Mutating a nanobody against SUMO

The target is the small ubiquitin-related modifier, SUMO: MSEENKEVKPESEHINLKVMGQDNTEVHFKIKKSTQLKKLKQAYCDRQGVPLTSVRFLFDGQRINDDQTPKQLEMEDDDVIEVYQEQTGGS

The starting nanobody is: EVQLVESGGGVVQPGGSLRLSCAASGFAFSKNRMEWVRQAPGKGPEWVSSISSSGGETLYADSVKGRFTISRDNSKNTLYLQMNSLRPEDTALYYCARGAPVDDSGDIFLFDYSSQGTLVTVSS

Backbone model:
């Protein structure tokens, strides 16, 4: 049995997610299903140059909270997360 | 200003070989992990292979292990994919991507792609 690679990370634990902005911009992620989505939300915002508090992230019409994981939300490979501008009420 | 330009695709018989190249500019190539991703007709993107910044660590999807070899030449800012024993299911548009680290955990990666890719067709 020479096909096992002991240091190779379990690749089945990562899924590919596409994060879509309102202007049809896309950012692609490979993320473990056990990873809290706070990391994805922060990384998207850092790349786009916007504050995390200025946007909300939806999956299947439901708001994604920081402590949720792809496993908890039953995300599958190639799923899409949509990003919308947060309504803060400031004038 | 990040640019990734793939080349080396073409039409090849089953069992044949191709070598893809990816010319990189606009970032410190030697400091970044690089990836190959492919997209078959009618399917979403599929991760293929990854190589560390130094070239000392390589990873492969199970579907390509033993057939594909990722490599890089940091003096030329170029990433390569040697594809051997090609099969019809390897037919896809192949992209190189900079795997920008989100953190040191290995839990999450952000990818930069070119929009072009290079087409590999394995005809039966």
């Amino acid at each position: 049995m020479s096909e096992e690679n002991k240091e190779v990370k379990p690749e089945s634990e990562h899924i590919n997610l596409k994060v879509m902005g309102q202007d049809n911009t896309e950012v692609h992620f490979k993320i473990k299903k056990s990873t809290q989505l706070k990391k994805l939300k922060q990384a998207y915002c850092d790349r786009q140059g916007v504050p995390l508090t200025s946007v909300r992230f939806l999956f299947d019409g439901q708001r994604i909270n920081d402590d949720q994981t792809p496993k908890q939300l039953e995300m599958e490979d190639d799923d899409v997360i949509e990003v919308y501008q947060e309504q803060t009420g400031g004038s | 200003e990040v640019q990734l330009v793939e080349s080396g695709g073409g039409v090849v018989q089953p069992g044949g070989s191709l070598r893809l190249s990816c010319a990189a500019s606009g970032f410190a190539f030697s400091k970044n992990r690089m990836e190959w991703v492919r997209q078959a007709p009618g399917k979403g993107p599929e991760w293929v292979s990854s190589i560390s910044s130094s070239g000392g660590e390589t990873l492969y999807a199970d579907s390509v292990k033993g057939r594909f070899t990722i490599s890089r030449d940091n003096s030329k800012n170029t990433l390569y994919l040697q594809m051997n024993s090609l099969r019809p299911e390897d037919t896809a548009l192949y992209y190189c991507a900079r795997g920008a680290p989100v953190d040191d955990s290995g839990d999450i990666f952000l990818f930069d792609y070119s929009s072009q890719g290079t087409l590999v067709t394995v005809s039966s």

The site is a groove between the target's H28 to K32 strand and the helix carrying K39, L40, A43 and R47, with a hydrophobic floor and a basic rim. The nanobody's CDR3 loop pairs with that strand through the backbone of binder residues 107, 109 and 111. Numbering is sequential along each chain, not an antibody scheme, and all mutations are in the binder. Structures and effects alike come from computation, not experiment.

The first round combines D103I, D107S and F111Y. Both aspartates form salt bridges with target K39, D107 also with K32, while F111 lies against target H28 and K30. The predicted verdict is reduced binding. No reliable pose emerges, though removing acids from a basic rim is a plausible cause.

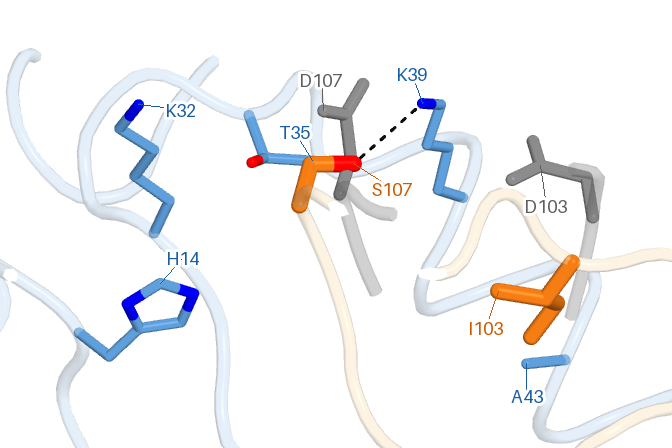
D107S and D103I near target H14, K32, T35 and K39, with old side chains gray, new ones orange and target residues blue. In every panel, a dashed line is a polar contact in that particular model; the text counts only contacts that most of the models share.

Next come D107Y and F109V, at positions whose backbones pair with target K32 and K30. With these mutations, predicted affinity slips. The model cannot place the variant with confidence, and either the lost charge or the smaller side chain at 109 could be responsible.

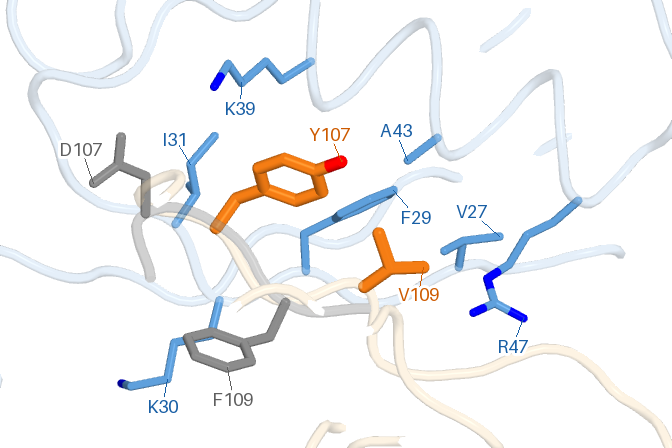
D107Y and F109V with target F29, K30, I31 and K39.

D103W and F109E replace the acid facing target K39 and the ring beside target K30. This variant is modelled as a worse binder than the starting design, which remains the incumbent, the best so far. Its pose is too uncertain to explain why.

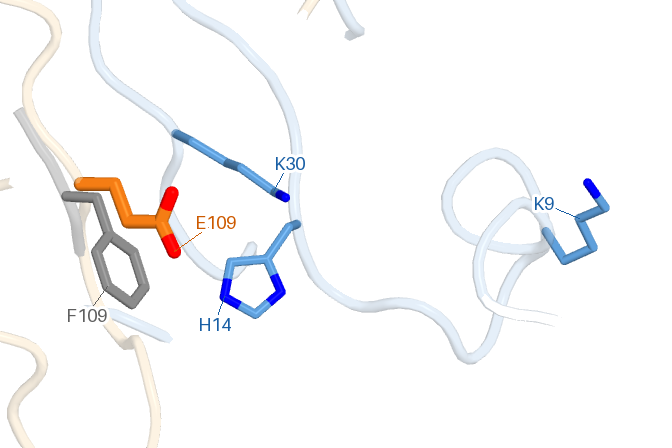
F109E near target K9, H14 and K30.

Round four makes R33Y and F109W. R33 has no steady contact, and F109 offers only its backbone bond to target K30. The computed verdict is improved binding, and both mutations are carried forward. The pose shifts: Y33 rests on target K9, W109 keeps the backbone bond, and binder D107 gains one to target H14. Trading an arginine for an aromatic near a lysine may help, but the mutations cannot be credited separately.

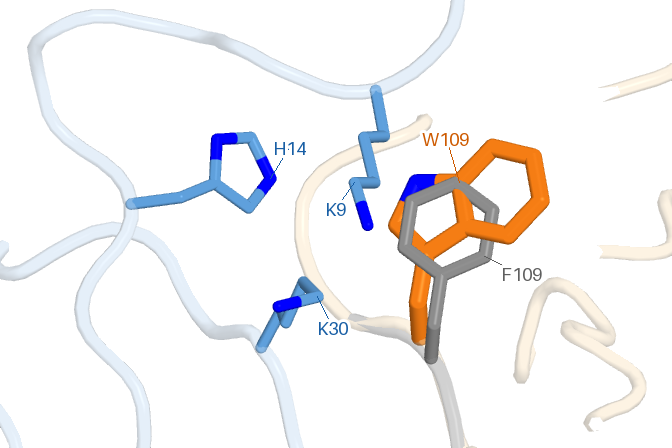
F109W near target K9, H14 and K30.

D103E lengthens the acid paired with target K39, and L110M alters a leucine lying on target V27, F29 and R47. Predicted affinity is roughly preserved, and the incumbent stays. Both new residues keep the old partners, as might be expected of conservative changes, although binder S105 loses its hydrogen bond to target K39.

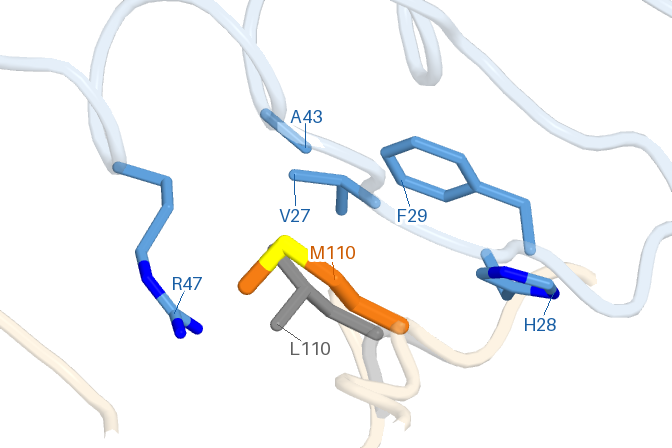
L110M among target V27, F29, A43 and R47.

Round six tries D103N, D107E and L110Y, changing the acids around target K39 and the same leucine. The variant is predicted to bind about as well as the incumbent and is not kept. N103 only grazes target K39, and the bond from binder S105 goes. E107 keeps the salt bridge to target K39 but not K32, while Y110 reaches target A43 and hydrogen-bonds to its backbone. Gains and losses may be cancelling.

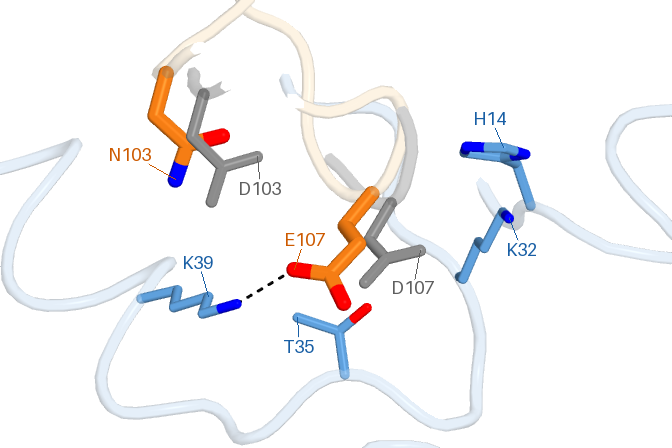
D107E and D103N near target H14, K32, T35 and K39.

I108D and D112K follow. I108 sits among target F29, I31, K39 and L40, and D112 pairs with target R47. The predicted verdict is greatly reduced binding. There is no dependable pose, but burying a carboxylate and setting a lysine against an arginine would both probably be costly.

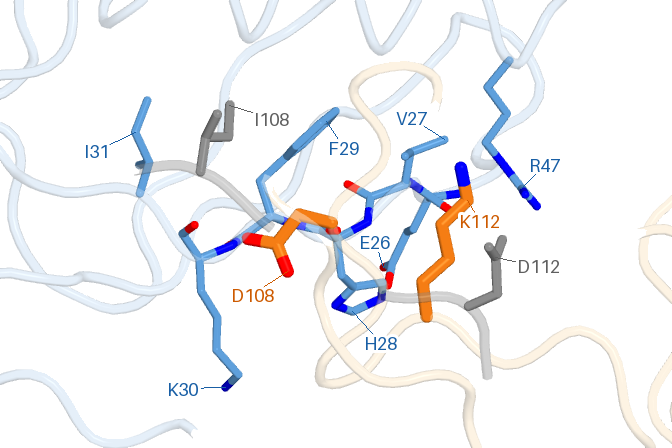
I108D and D112K laid onto the earlier design's pose, with target F29, I31 and R47.

D107K and I108S change the acid between target K32 and K39 and its neighbor in the groove. Here computed affinity falls steeply, and the pose is unresolved. Charge repulsion and an underfilled hydrophobic pocket are both reasonable suspects.

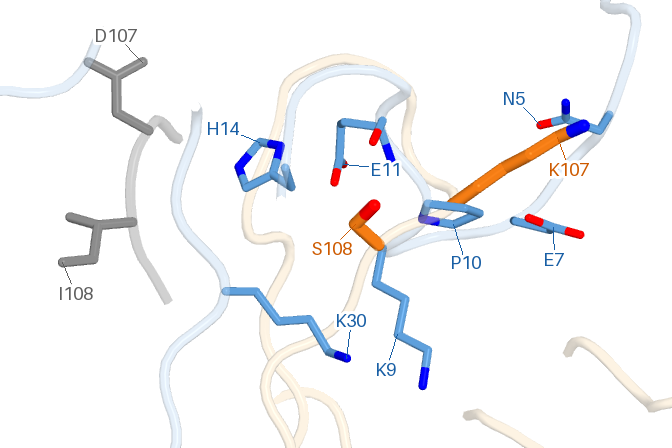
D107K and I108S laid onto the earlier design's pose, with target K9, E11, H14 and K30.

Round nine combines I108F, W109D and Y113G, replacing the pocket isoleucine, the tryptophan paired with target K30 and a tyrosine resting on target H28. The variant is modelled as a far worse binder than the incumbent. Without a trustworthy pose, crowding at 108 cannot be distinguished from loss of the aromatics.

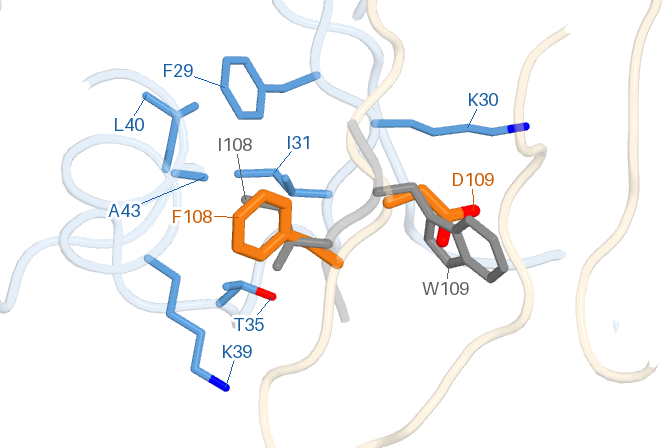
I108F and W109D with target F29, K30, I31 and L40.

Next are E57S, I108L and F111I. E57 has no steady partner, I108 fills the pocket, and F111 lies on target K30 with its backbone paired to H28. The predicted verdict is improved binding, making this the incumbent. L108 keeps the same pocket partners, I111 packs against target H28, F29 and K30, and binder D103 settles against target K39. S57 makes no steady contact. A beta-branched residue at 111 may suit the strand pairing, though its share is not isolated.

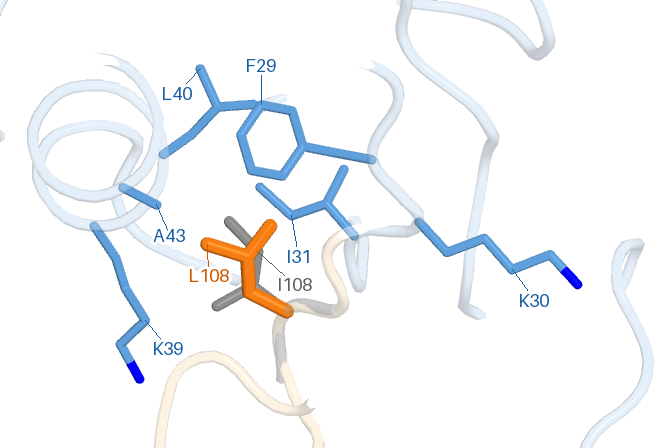
I108L among target F29, I31, K39 and L40.

E35W, L59K and L108F replace an acid salt-bridged to target K30, a leucine without steady contacts, and the pocket leucine. Expected affinity drops sharply. No pose is convincing, but phenylalanine at 108 has again accompanied a large loss, suggesting that the ring fits poorly. The missing acid may matter too.

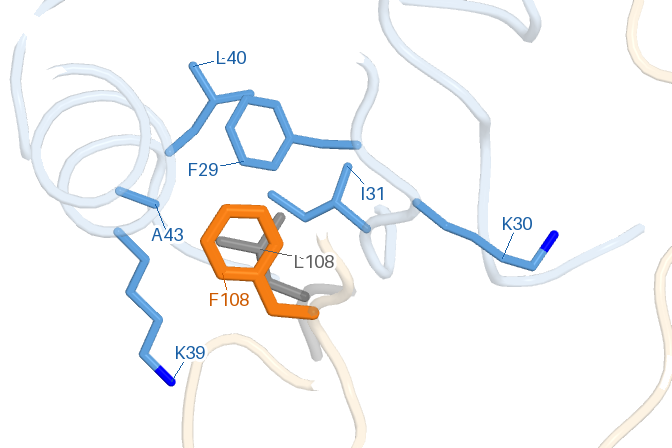
L108F with target F29, I31, K39 and L40.

Round twelve makes Y33N, L110M and I111Y. Y33 now brushes target K30, L110 lies on target F29 and R47, and I111 covers target H28 to K30. The variant is a worse predicted binder than the incumbent. The pose shifts, N33 has no steady contact, and Y111 misses target F29. Since M110 keeps its packing and seemed tolerated earlier, the other mutations are likelier causes.

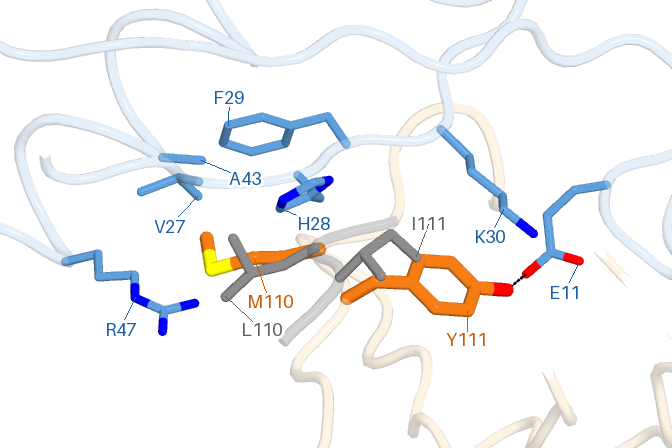
L110M and I111Y with target V27, H28, F29, K30 and R47.

L59R, D107Y and D112A alter an unengaged leucine and the acids paired with target K39 and R47. The computed verdict is reduced binding. Y107 keeps the strand pairing and leans on target K32 and T35, while R59 and A112 find no steady partner. The lost salt bridges, along with binder S105's bond to target K39, probably outweigh the new packing.

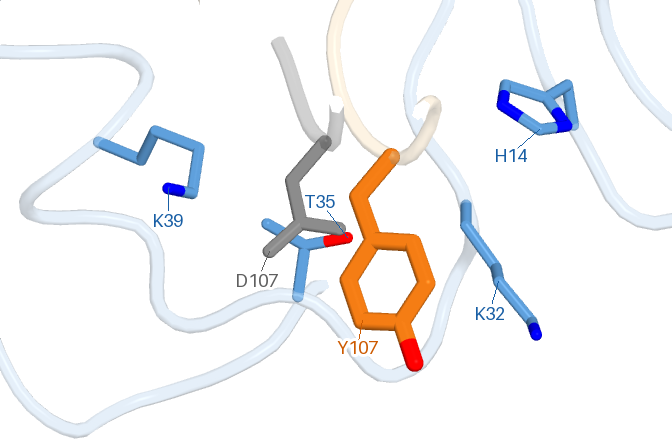
D107Y near target H14, K32, T35 and K39.

S105N and L110Y change that hydrogen-bonding serine and the leucine on target F29 and R47. Predicted affinity climbs, and both mutations are kept. Y110 spans target V27, F29, A43 and R47 and again bonds to the A43 backbone. N105 scarcely reaches target K39, while binder W109 gains packing on target K30. The tyrosine looks the likelier contributor, its benefit perhaps masked in round six by the changes to the acids.

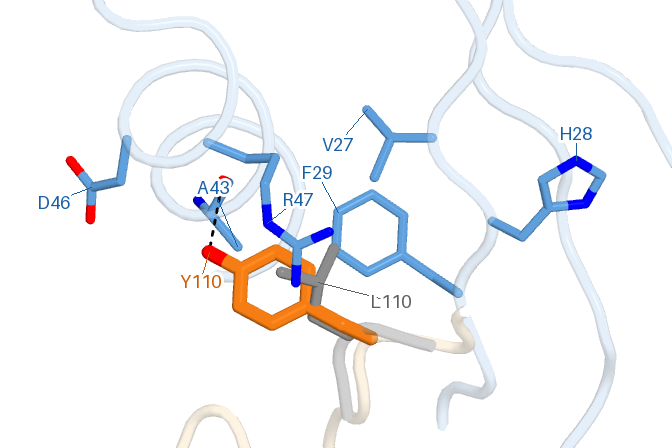
L110Y among target V27, F29, A43 and R47.

Y110I and D112E replace this groove-spanning tyrosine and the acid facing target R47. The variant is expected to bind less well than the incumbent. E112 keeps the salt bridge, but I110 reaches neither target V27 nor A43, and binder I111 loses target F29. That points to the ring and its hydroxyl, without clearing E112.

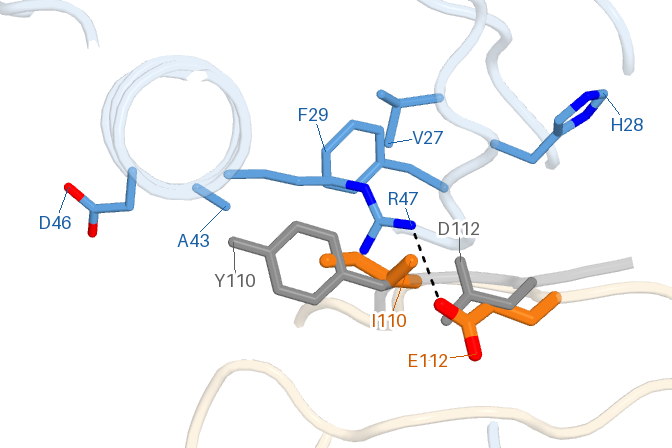
Y110I and D112E with target V27, F29, A43 and R47.

Round sixteen combines S57H, D107Y and D112E. S57 skims target E7 and K9, and the acids pair with target K39 and R47. The predicted verdict is weaker binding. H57 rests on target K9, E112 retains its bridge, and binder Y33 and L59 gain packing. Y107 again trades a salt bridge for contact with target K32, apparently a poor exchange, though E112 also recurs in a loss.

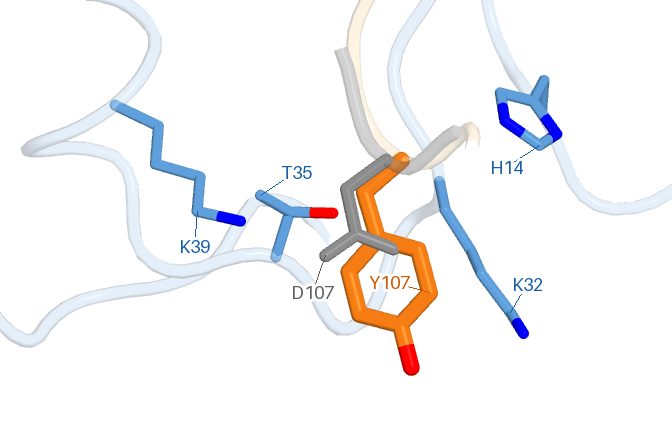
D107Y beside target H14, K32, T35 and K39.

S52H and G106H change a serine hydrogen-bonded to target E7 and a glycine whose backbone bonds to target H14. Modelled affinity slips. H106 keeps its bond, but H52 disengages, and binder S54, Y33 and W109 lose target E7, P10 and V8 respectively. A looser hold on the target's N-terminal segment is the likely cost.

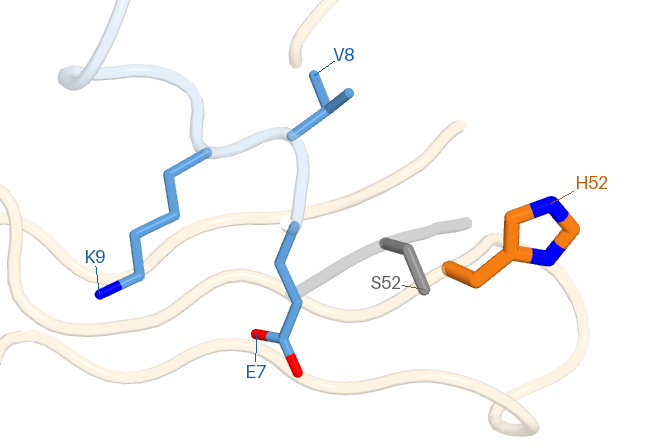
S52H near target E7, V8 and K9.

The best design is therefore that of round fourteen, carrying R33Y, E57S, S105N, I108L, F109W, L110Y and F111I. It is predicted to bind far better than the start, with moderate confidence in the modelled interface.

Its sequence is: EVQLVESGGGVVQPGGSLRLSCAASGFAFSKNYMEWVRQAPGKGPEWVSSISSSGGSTLYADSVKGRFTISRDNSKNTLYLQMNSLRPEDTALYYCARGAPVDDNGDLWYIDYSSQGTLVTVSS

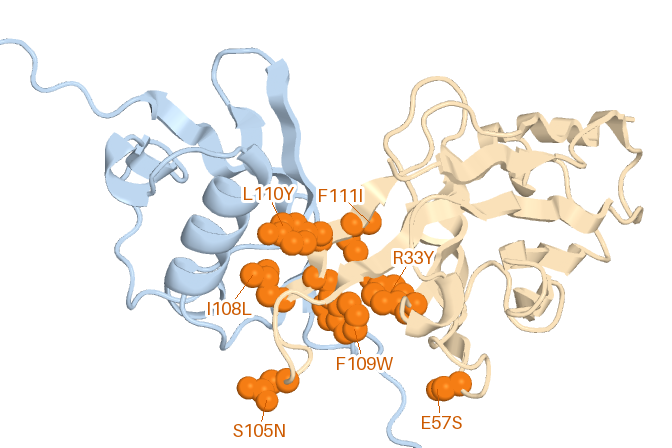
The final complex, with the target pale blue, the binder pale orange and side chains that differ from the start as orange spheres.

For this target, the predictions favor a loop that pairs with the exposed strand through binder positions 107, 109 and 111 and puts leucine or isoleucine at 108 into the groove. They favor tyrosine at 110 to reach the helix, flanked by tryptophan at 109 and isoleucine at 111. Acids at binder 35, 103, 107 and 112 complement target K30, K39 and R47, while binder Y33, S52 and S54 help hold the N-terminal segment.

They disfavor polar or aromatic residues at 108, which feature in every large loss, and more tentatively the removal or reversal of the rim-facing acids, tyrosine at 111 and bulk at 52. Because mutations always came in groups, each of these preferences remains an inference.